# A nanobody against a Beauveria tetratricopeptide repeat protein

The starting design is a nanobody that lies across helices of a tetratricopeptide repeat protein from Beauveria, using its framework and all three binding loops (CDRs). All structures and binding outcomes here are computed, not measured.

Target: MPYFKMPAYFKKPDYRDWPEEQQLRWCDNQIQLIDAALEAEDYLTALHFCDVALERIGYWPRYSFYIKLLYIYKSRACRCLGRDAEAAVWYKRAKIEYDRENRGE

Starting design: QVQLQESGGGLVQAGGSLRLSCAASGSSSGFNFMGWYRQAPGKLRELVAAIVDNEFILYADSVKGRFTISRDNAKNTVYLQMNSLKAEDTAVYYCNAWKLRPSGSGQYWGQGTQVTVSS

Numbering is sequential along each chain, without an antibody scheme. In CDR2, Phe56 rests in a patch formed by target Ile72, Tyr91, Ala94, Lys95 and Tyr98. CDR3 covers target Arg76 and Arg79, while the framework meets target Phe65, Leu69 and Tyr73. Each mutant is made from and compared with the running best, initially this design.

## CDR2 and the target's Tyr91 patch

What do F56Y and Y59F do? Binder Phe56 fills the patch, while Tyr59 grazes target Phe65.

Prediction: Binding is predicted to be far weaker, with no reliable pose. The added hydroxyl at 56 may suit the largely nonpolar patch poorly.

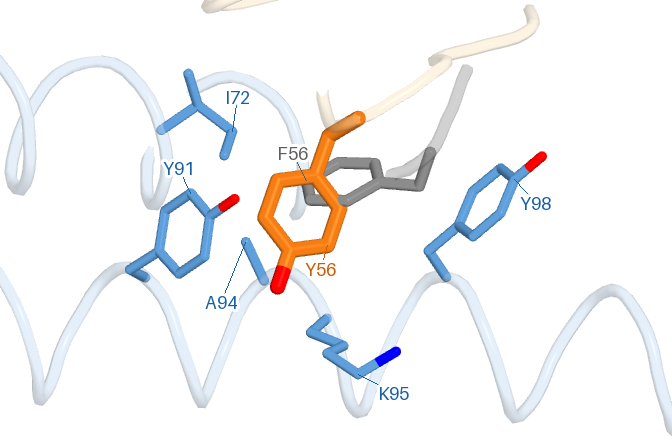
F56Y is shown with the old side chain gray, the new one orange, and target Ile72, Tyr91, Ala94, Lys95 and Tyr98 blue. Throughout, dashed lines are the polar contacts of just the one model drawn; the discussion ignores those that don't recur across predictions.

What if the same two residues change through F56P and Y59W?

Prediction: The pair is predicted to diminish binding sharply, and placement is uncertain. Proline may distort the loop, or tryptophan may crowd it.

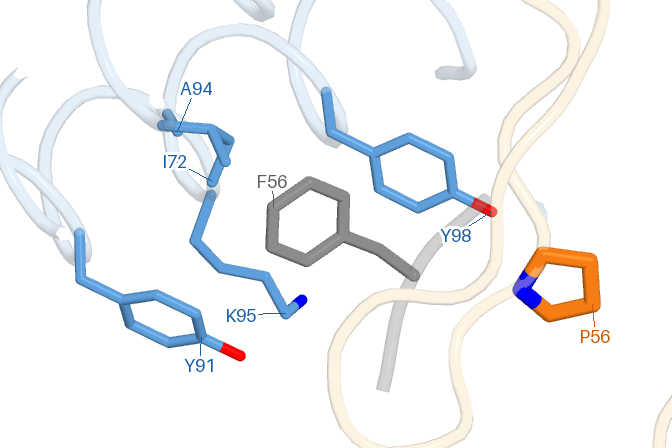
F56P is overlaid on the earlier pose beside target Tyr91 and Tyr98.

How does F56D fare with I57L? Beside the patch-filling Phe56, binder Ile57 brushes target Tyr98.

Prediction: Predicted affinity is much lower, without a dependable pose. Burying aspartate's charge would probably be costly.

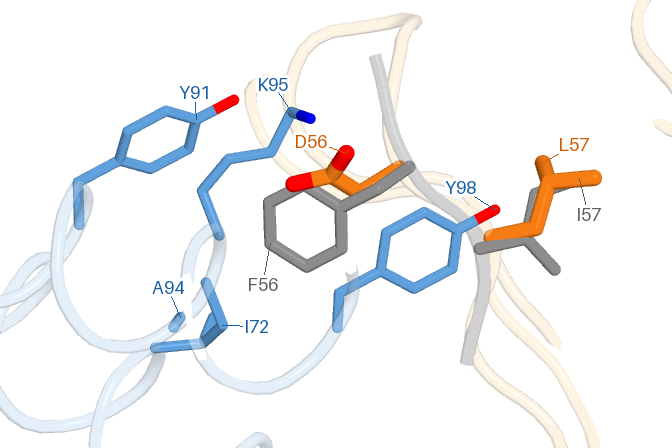
F56D and I57L are overlaid on the earlier pose near target Tyr91 and Tyr98.

What about E55I with Y59L? Binder Glu55 hydrogen-bonds to target Tyr91, and Tyr59 skims target Phe65.

Prediction: Predicted affinity is about the same, so the start stays. Ile55 packs against target Lys95, perhaps offsetting the lost hydrogen bond, and Leu59 remains peripheral.

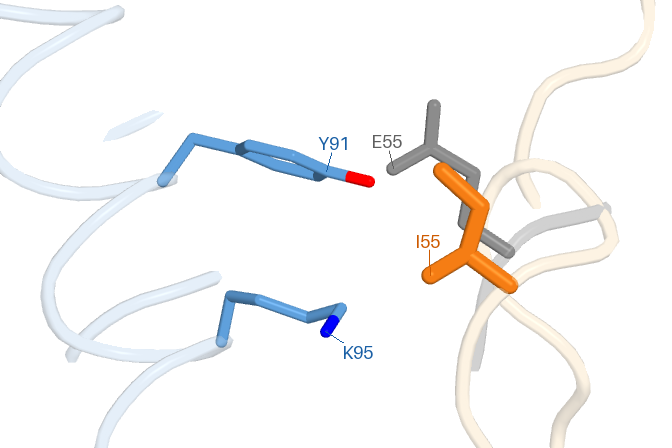
E55I appears beside target Tyr91 and Lys95.

What follows from D53N with F56Y? Both original residues lean on target Tyr91.

Prediction: Predicted binding is far weaker, and no clear pose emerges. Tyr56 is again a suspect, though Asn53 may contribute.

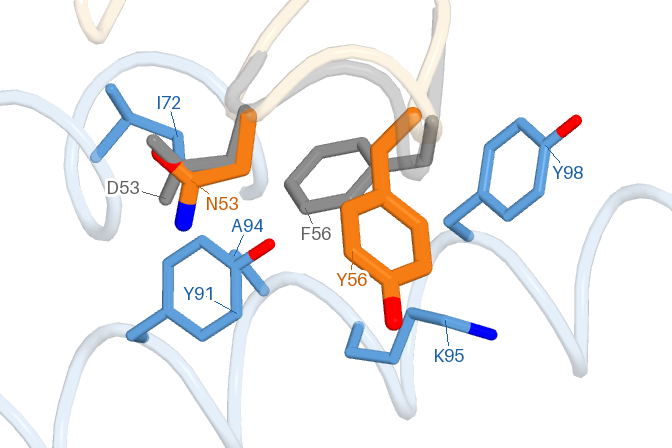
F56Y and D53N are overlaid on the earlier pose around target Tyr91.

How do E55D and S103G compare? Binder Glu55 bonds to target Tyr91, while Ser103 in CDR3 has no lasting contact.

Prediction: Predicted affinity is higher, making this the running best. Asp55 keeps the bond and adds a backbone hydrogen bond with target Lys95, while Gly103 bonds backbone to backbone with target Cys80. The shorter acid, the more flexible loop, or both may help.

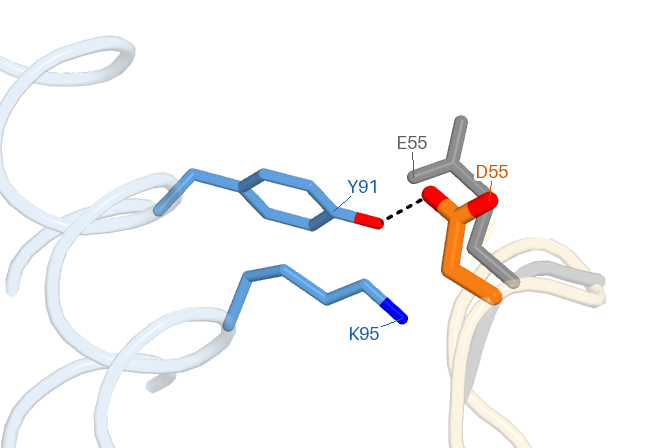
E55D is shown with target Tyr91 and Lys95.

On this background, what do F56Y and I57L do? Binder Phe56 occupies the patch, and Ile57 just reaches target Tyr98.

Prediction: They are predicted to diminish binding greatly, leaving the pose unresolved. This fits a poorly tolerated hydroxyl at 56 without clearing Leu57.

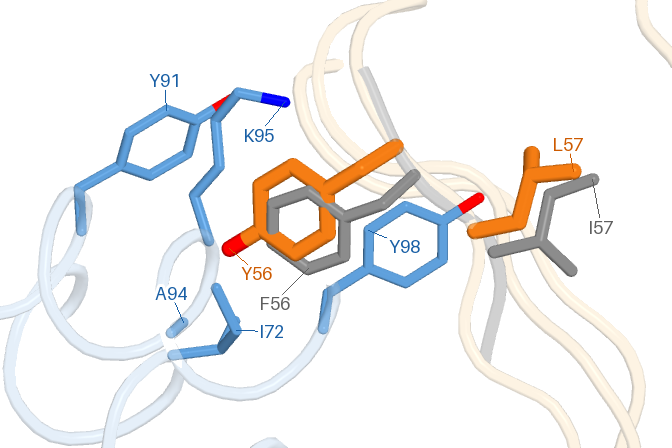
F56Y and I57L appear near target Ile72, Tyr91 and Tyr98.

## CDR2 and CDR3 together

What happens with F56H and L100Y? Binder Phe56 sits in the patch, and Leu100 lies against target Arg76 and Arg79.

Prediction: Predicted affinity is far lower, with no trustworthy pose. Histidine may be too polar for the patch, although its effect is not isolated.

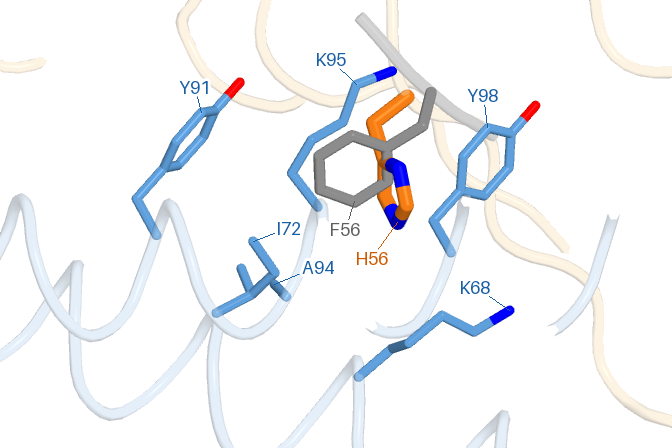
F56H is overlaid on the earlier pose among target Ile72, Tyr91 and Tyr98.

And D53I with W98F? Binder Asp53 packs against and hydrogen-bonds to target Tyr91, while Trp98 contacts target Leu38 and Arg76.

Prediction: Much weaker binding is predicted, and placement is unclear. Isoleucine's side chain cannot hydrogen-bond and phenylalanine covers less surface, so either could matter.

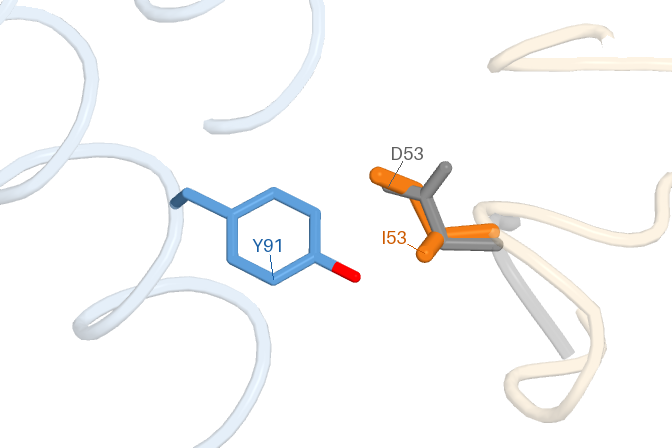
D53I is overlaid on the earlier pose beside target Tyr91.

What comes of L58R and G103L? Binder Leu58 rests on target Lys68, and Gly103 bonds to the backbone of target Cys80.

Prediction: Predicted binding is far weaker, without a settled pose. Arginine may repel the lysine, and leucine may restrict a backbone shape that glycine allows.

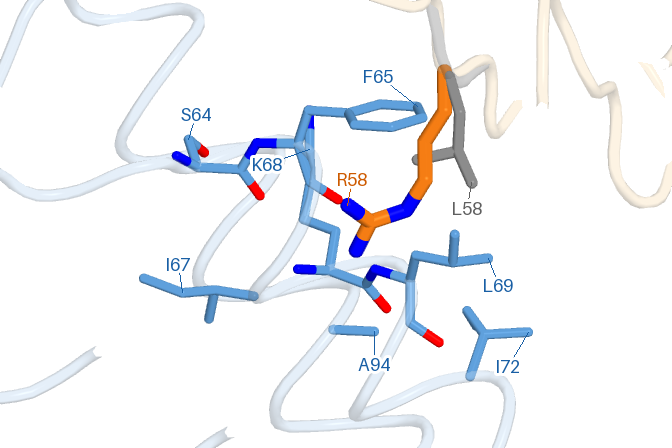
L58R is overlaid on the earlier pose near target Phe65, Lys68 and Ile72.

How does D53Q fare with I57F? Binder Asp53 bonds to target Tyr91, and Ile57 lightly touches target Tyr98.

Prediction: This mutant's predicted affinity is much lower. Both side chains grow and might crowd CDR2, but there is no reliable pose to check.

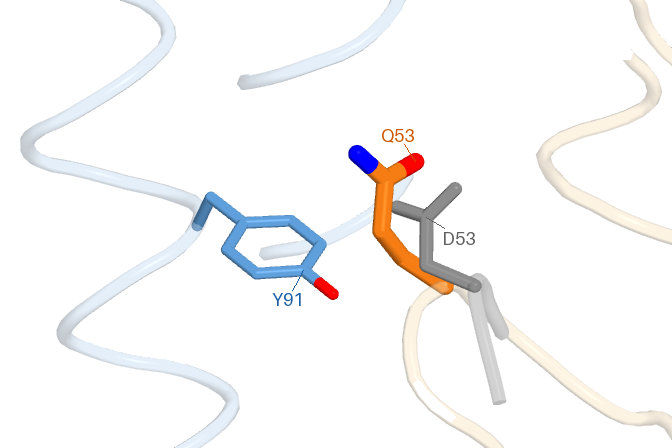
D53Q is overlaid on the earlier pose next to target Tyr91.

What about W98E with R101Y? Binder Trp98 packs against target Leu38 and Arg76, while Arg101 grazes target Arg79 and Cys80.

Prediction: The pair is predicted to diminish binding severely. Glu98 forms a salt bridge with target Arg76, and Tyr101 only brushes target Arg79. Charge pairing may not replace tryptophan's broad packing surface.

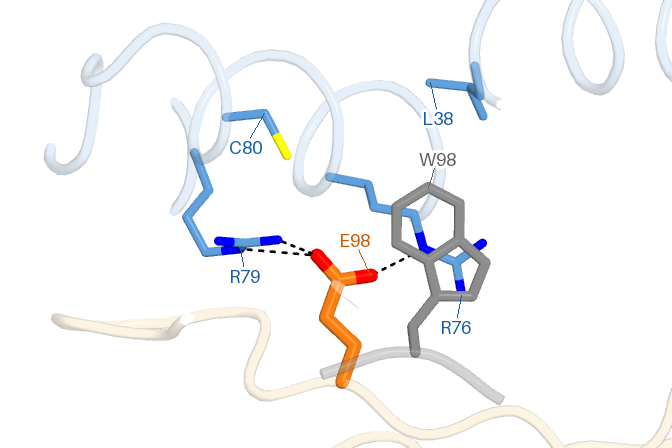
W98E is shown among target Leu38, Arg76, Arg79 and Cys80.

What do D55E and L100Y do? Binder Asp55 bonds to target Tyr91 and Lys95, and Leu100 meets target Arg76 and Arg79.

Prediction: They are predicted to boost binding and join Gly103 in the running best. Glu55 bonds to and packs against target Tyr91, Tyr100 lies on target Arg79, and binder Gln107 gains a hydrogen bond to target Arg76. Aromatic rings pair well with arginine, a plausible contribution given that Glu55 merely restores the starting residue.

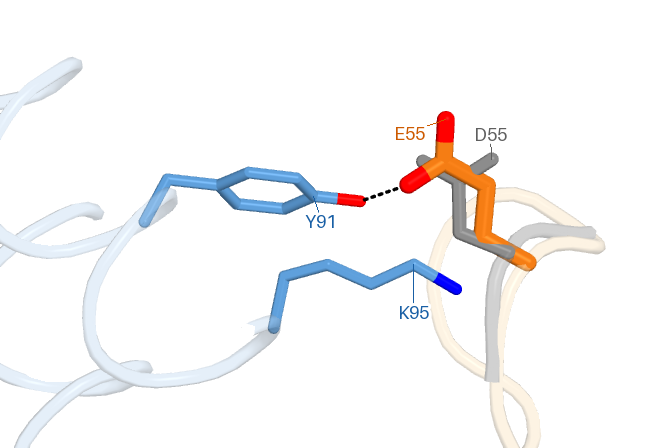
D55E appears with target Tyr91 and Lys95.

## Around target Ile72 and its flanks

What follows from I57L and L58F? Binder Ile57 skims target Tyr98, while Leu58 nestles against target Phe65, Lys68 and Ile72.

Prediction: Predicted affinity is far lower, and the pose is uncertain. A rigid ring may not fit leucine's space.

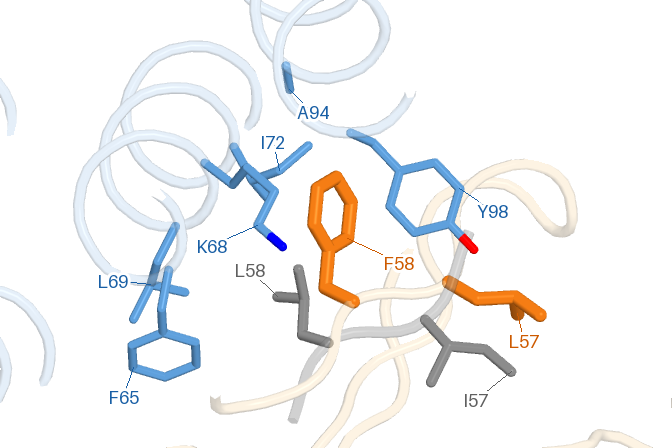
L58F and I57L appear near target Phe65, Lys68, Ile72 and Tyr98.

How does D53S fare with F56Y? Binder Asp53 bonds to target Tyr91, part of the patch under Phe56.

Prediction: Predicted binding is much weaker, with no dependable placement. Tyr56 has now fared badly with four different partners, suggesting that it is a liability itself.

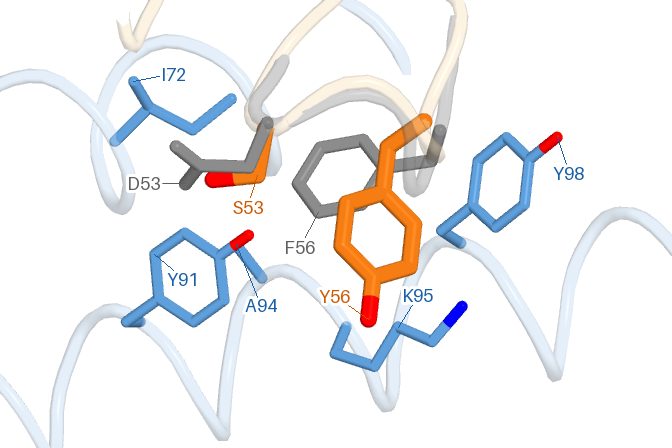
F56Y and D53S are overlaid on the earlier pose near target Tyr91 and Tyr98.

What about F33M with V52T? Binder Phe33 grazes target Ile72 and Arg76, and Val52 grazes target Ile72 and Tyr91.

Prediction: Far lower affinity is predicted, without a clear pose. Such light contacts do not explain the loss.

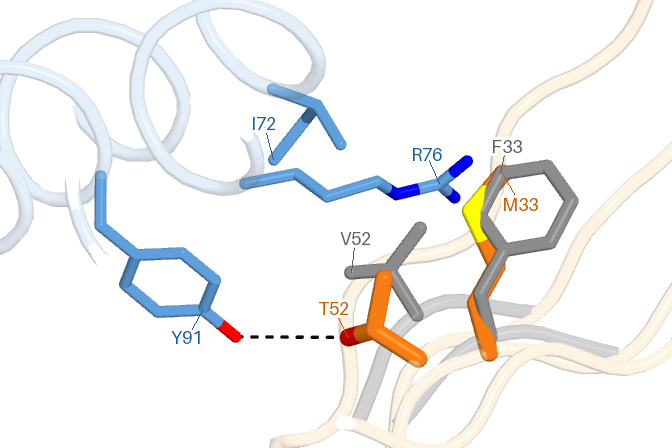
F33M and V52T are shown with target Ile72, Arg76 and Tyr91.

And N32W with L58W? Binder Asn32 just reaches target Arg79, while Leu58 contacts target Phe65, Lys68 and Ile72.

Prediction: These mutations are predicted to diminish binding greatly, leaving placement unresolved. Crowding at 58 would also fit the arginine and phenylalanine results, though none was tested alone.

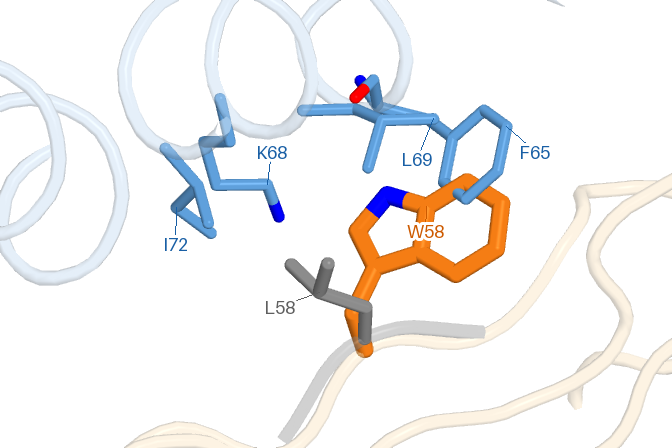
L58W is overlaid on the earlier pose among target Phe65, Lys68, Leu69 and Ile72.

What happens with F56I and R101D? Binder Phe56 fills the patch, while Arg101 now has no persistent contact.

Prediction: Predicted binding is stronger, and both mutations enter the running best. Ile56 keeps the patch contacts except target Ile72, which binder Val52 now packs against. Binder Glu55 and Ile57 gain packing on target Lys95 and Tyr98, respectively. A compact nonpolar residue may let CDR2 settle closer. Asp101 only brushes target Cys80, but could ease repulsion near the target's arginines.

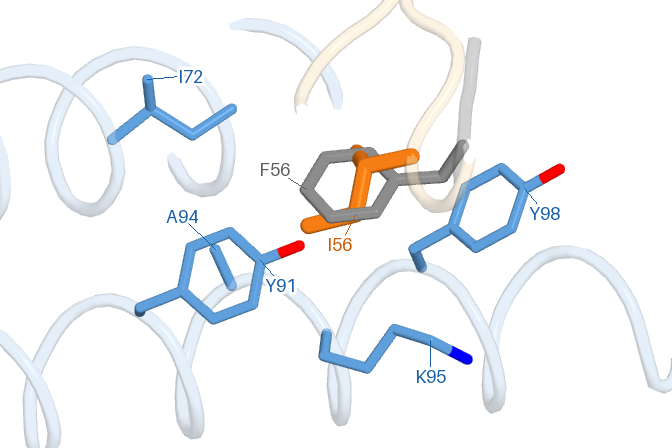
F56I is shown among target Ile72, Tyr91, Ala94, Lys95 and Tyr98.

What do D53M and Y100E do? Binder Asp53 now only packs against target Tyr91, and Tyr100 rests on target Arg76 and Arg79.

Prediction: Predicted affinity is essentially unchanged, so neither is kept. Met53 retains the packing and Glu100 forms a salt bridge with target Arg79, perhaps balanced by packing lost at binder Ile57 and Leu58.

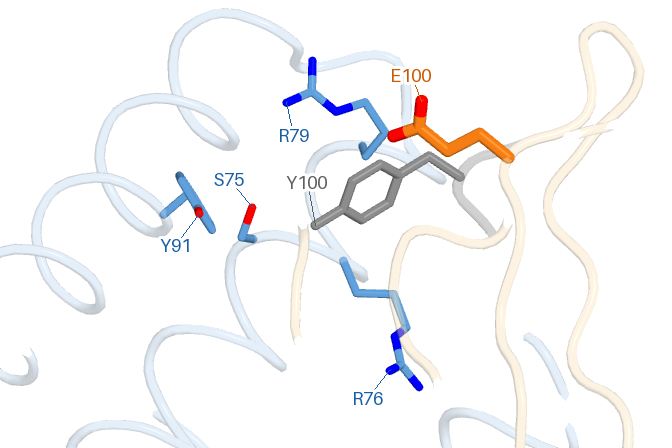
Y100E appears with target Ser75, Arg76, Arg79 and Tyr91.

## The whole interface

The best design overall carries F56I, L100Y, R101D and S103G, and its predicted affinity is far higher than the start's.

Final design: QVQLQESGGGLVQAGGSLRLSCAASGSSSGFNFMGWYRQAPGKLRELVAAIVDNEIILYADSVKGRFTISRDNAKNTVYLQMNSLKAEDTAVYYCNAWKYDPGGSGQYWGQGTQVTVSS

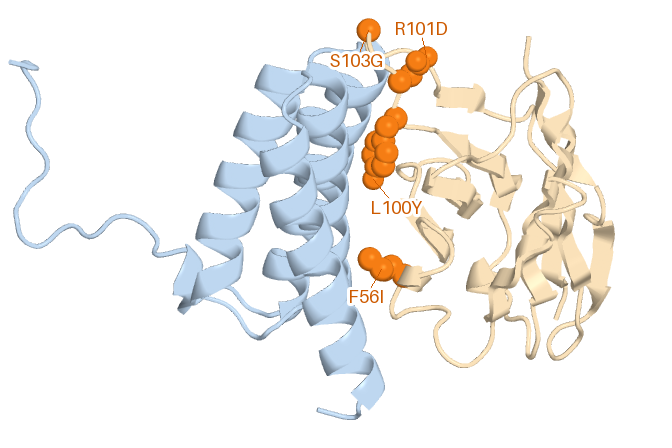
The final complex shows the target in pale blue, the binder in pale orange, and side chains that differ from the start as orange spheres.

Because mutations came in pairs, preferences at single positions are inferences. In CDR2, the predictions favor a nonpolar residue at 56, isoleucine or phenylalanine, against the target's Tyr91 patch, supported by binder Val52, Ile57 and Leu58. Position 55 accepts either acid or isoleucine, and 53 accepts aspartate or, alongside Ile56, methionine.

In CDR3, they favor aromatic Trp98 and Tyr100 against the target's arginines, with Asp101 and a flexible Gly103. Glutamate also appears tolerable at 100. The unchanged framework supplies modelled anchors: Tyr37 hydrogen-bonds to target Tyr73, Leu47 packs against target Phe65 and Leu69, and Lys64 pairs with target Glu101.

The predictions argue against tyrosine, histidine, aspartate or proline at binder position 56, larger residues at 58, and giving up Trp98, even for a salt bridge.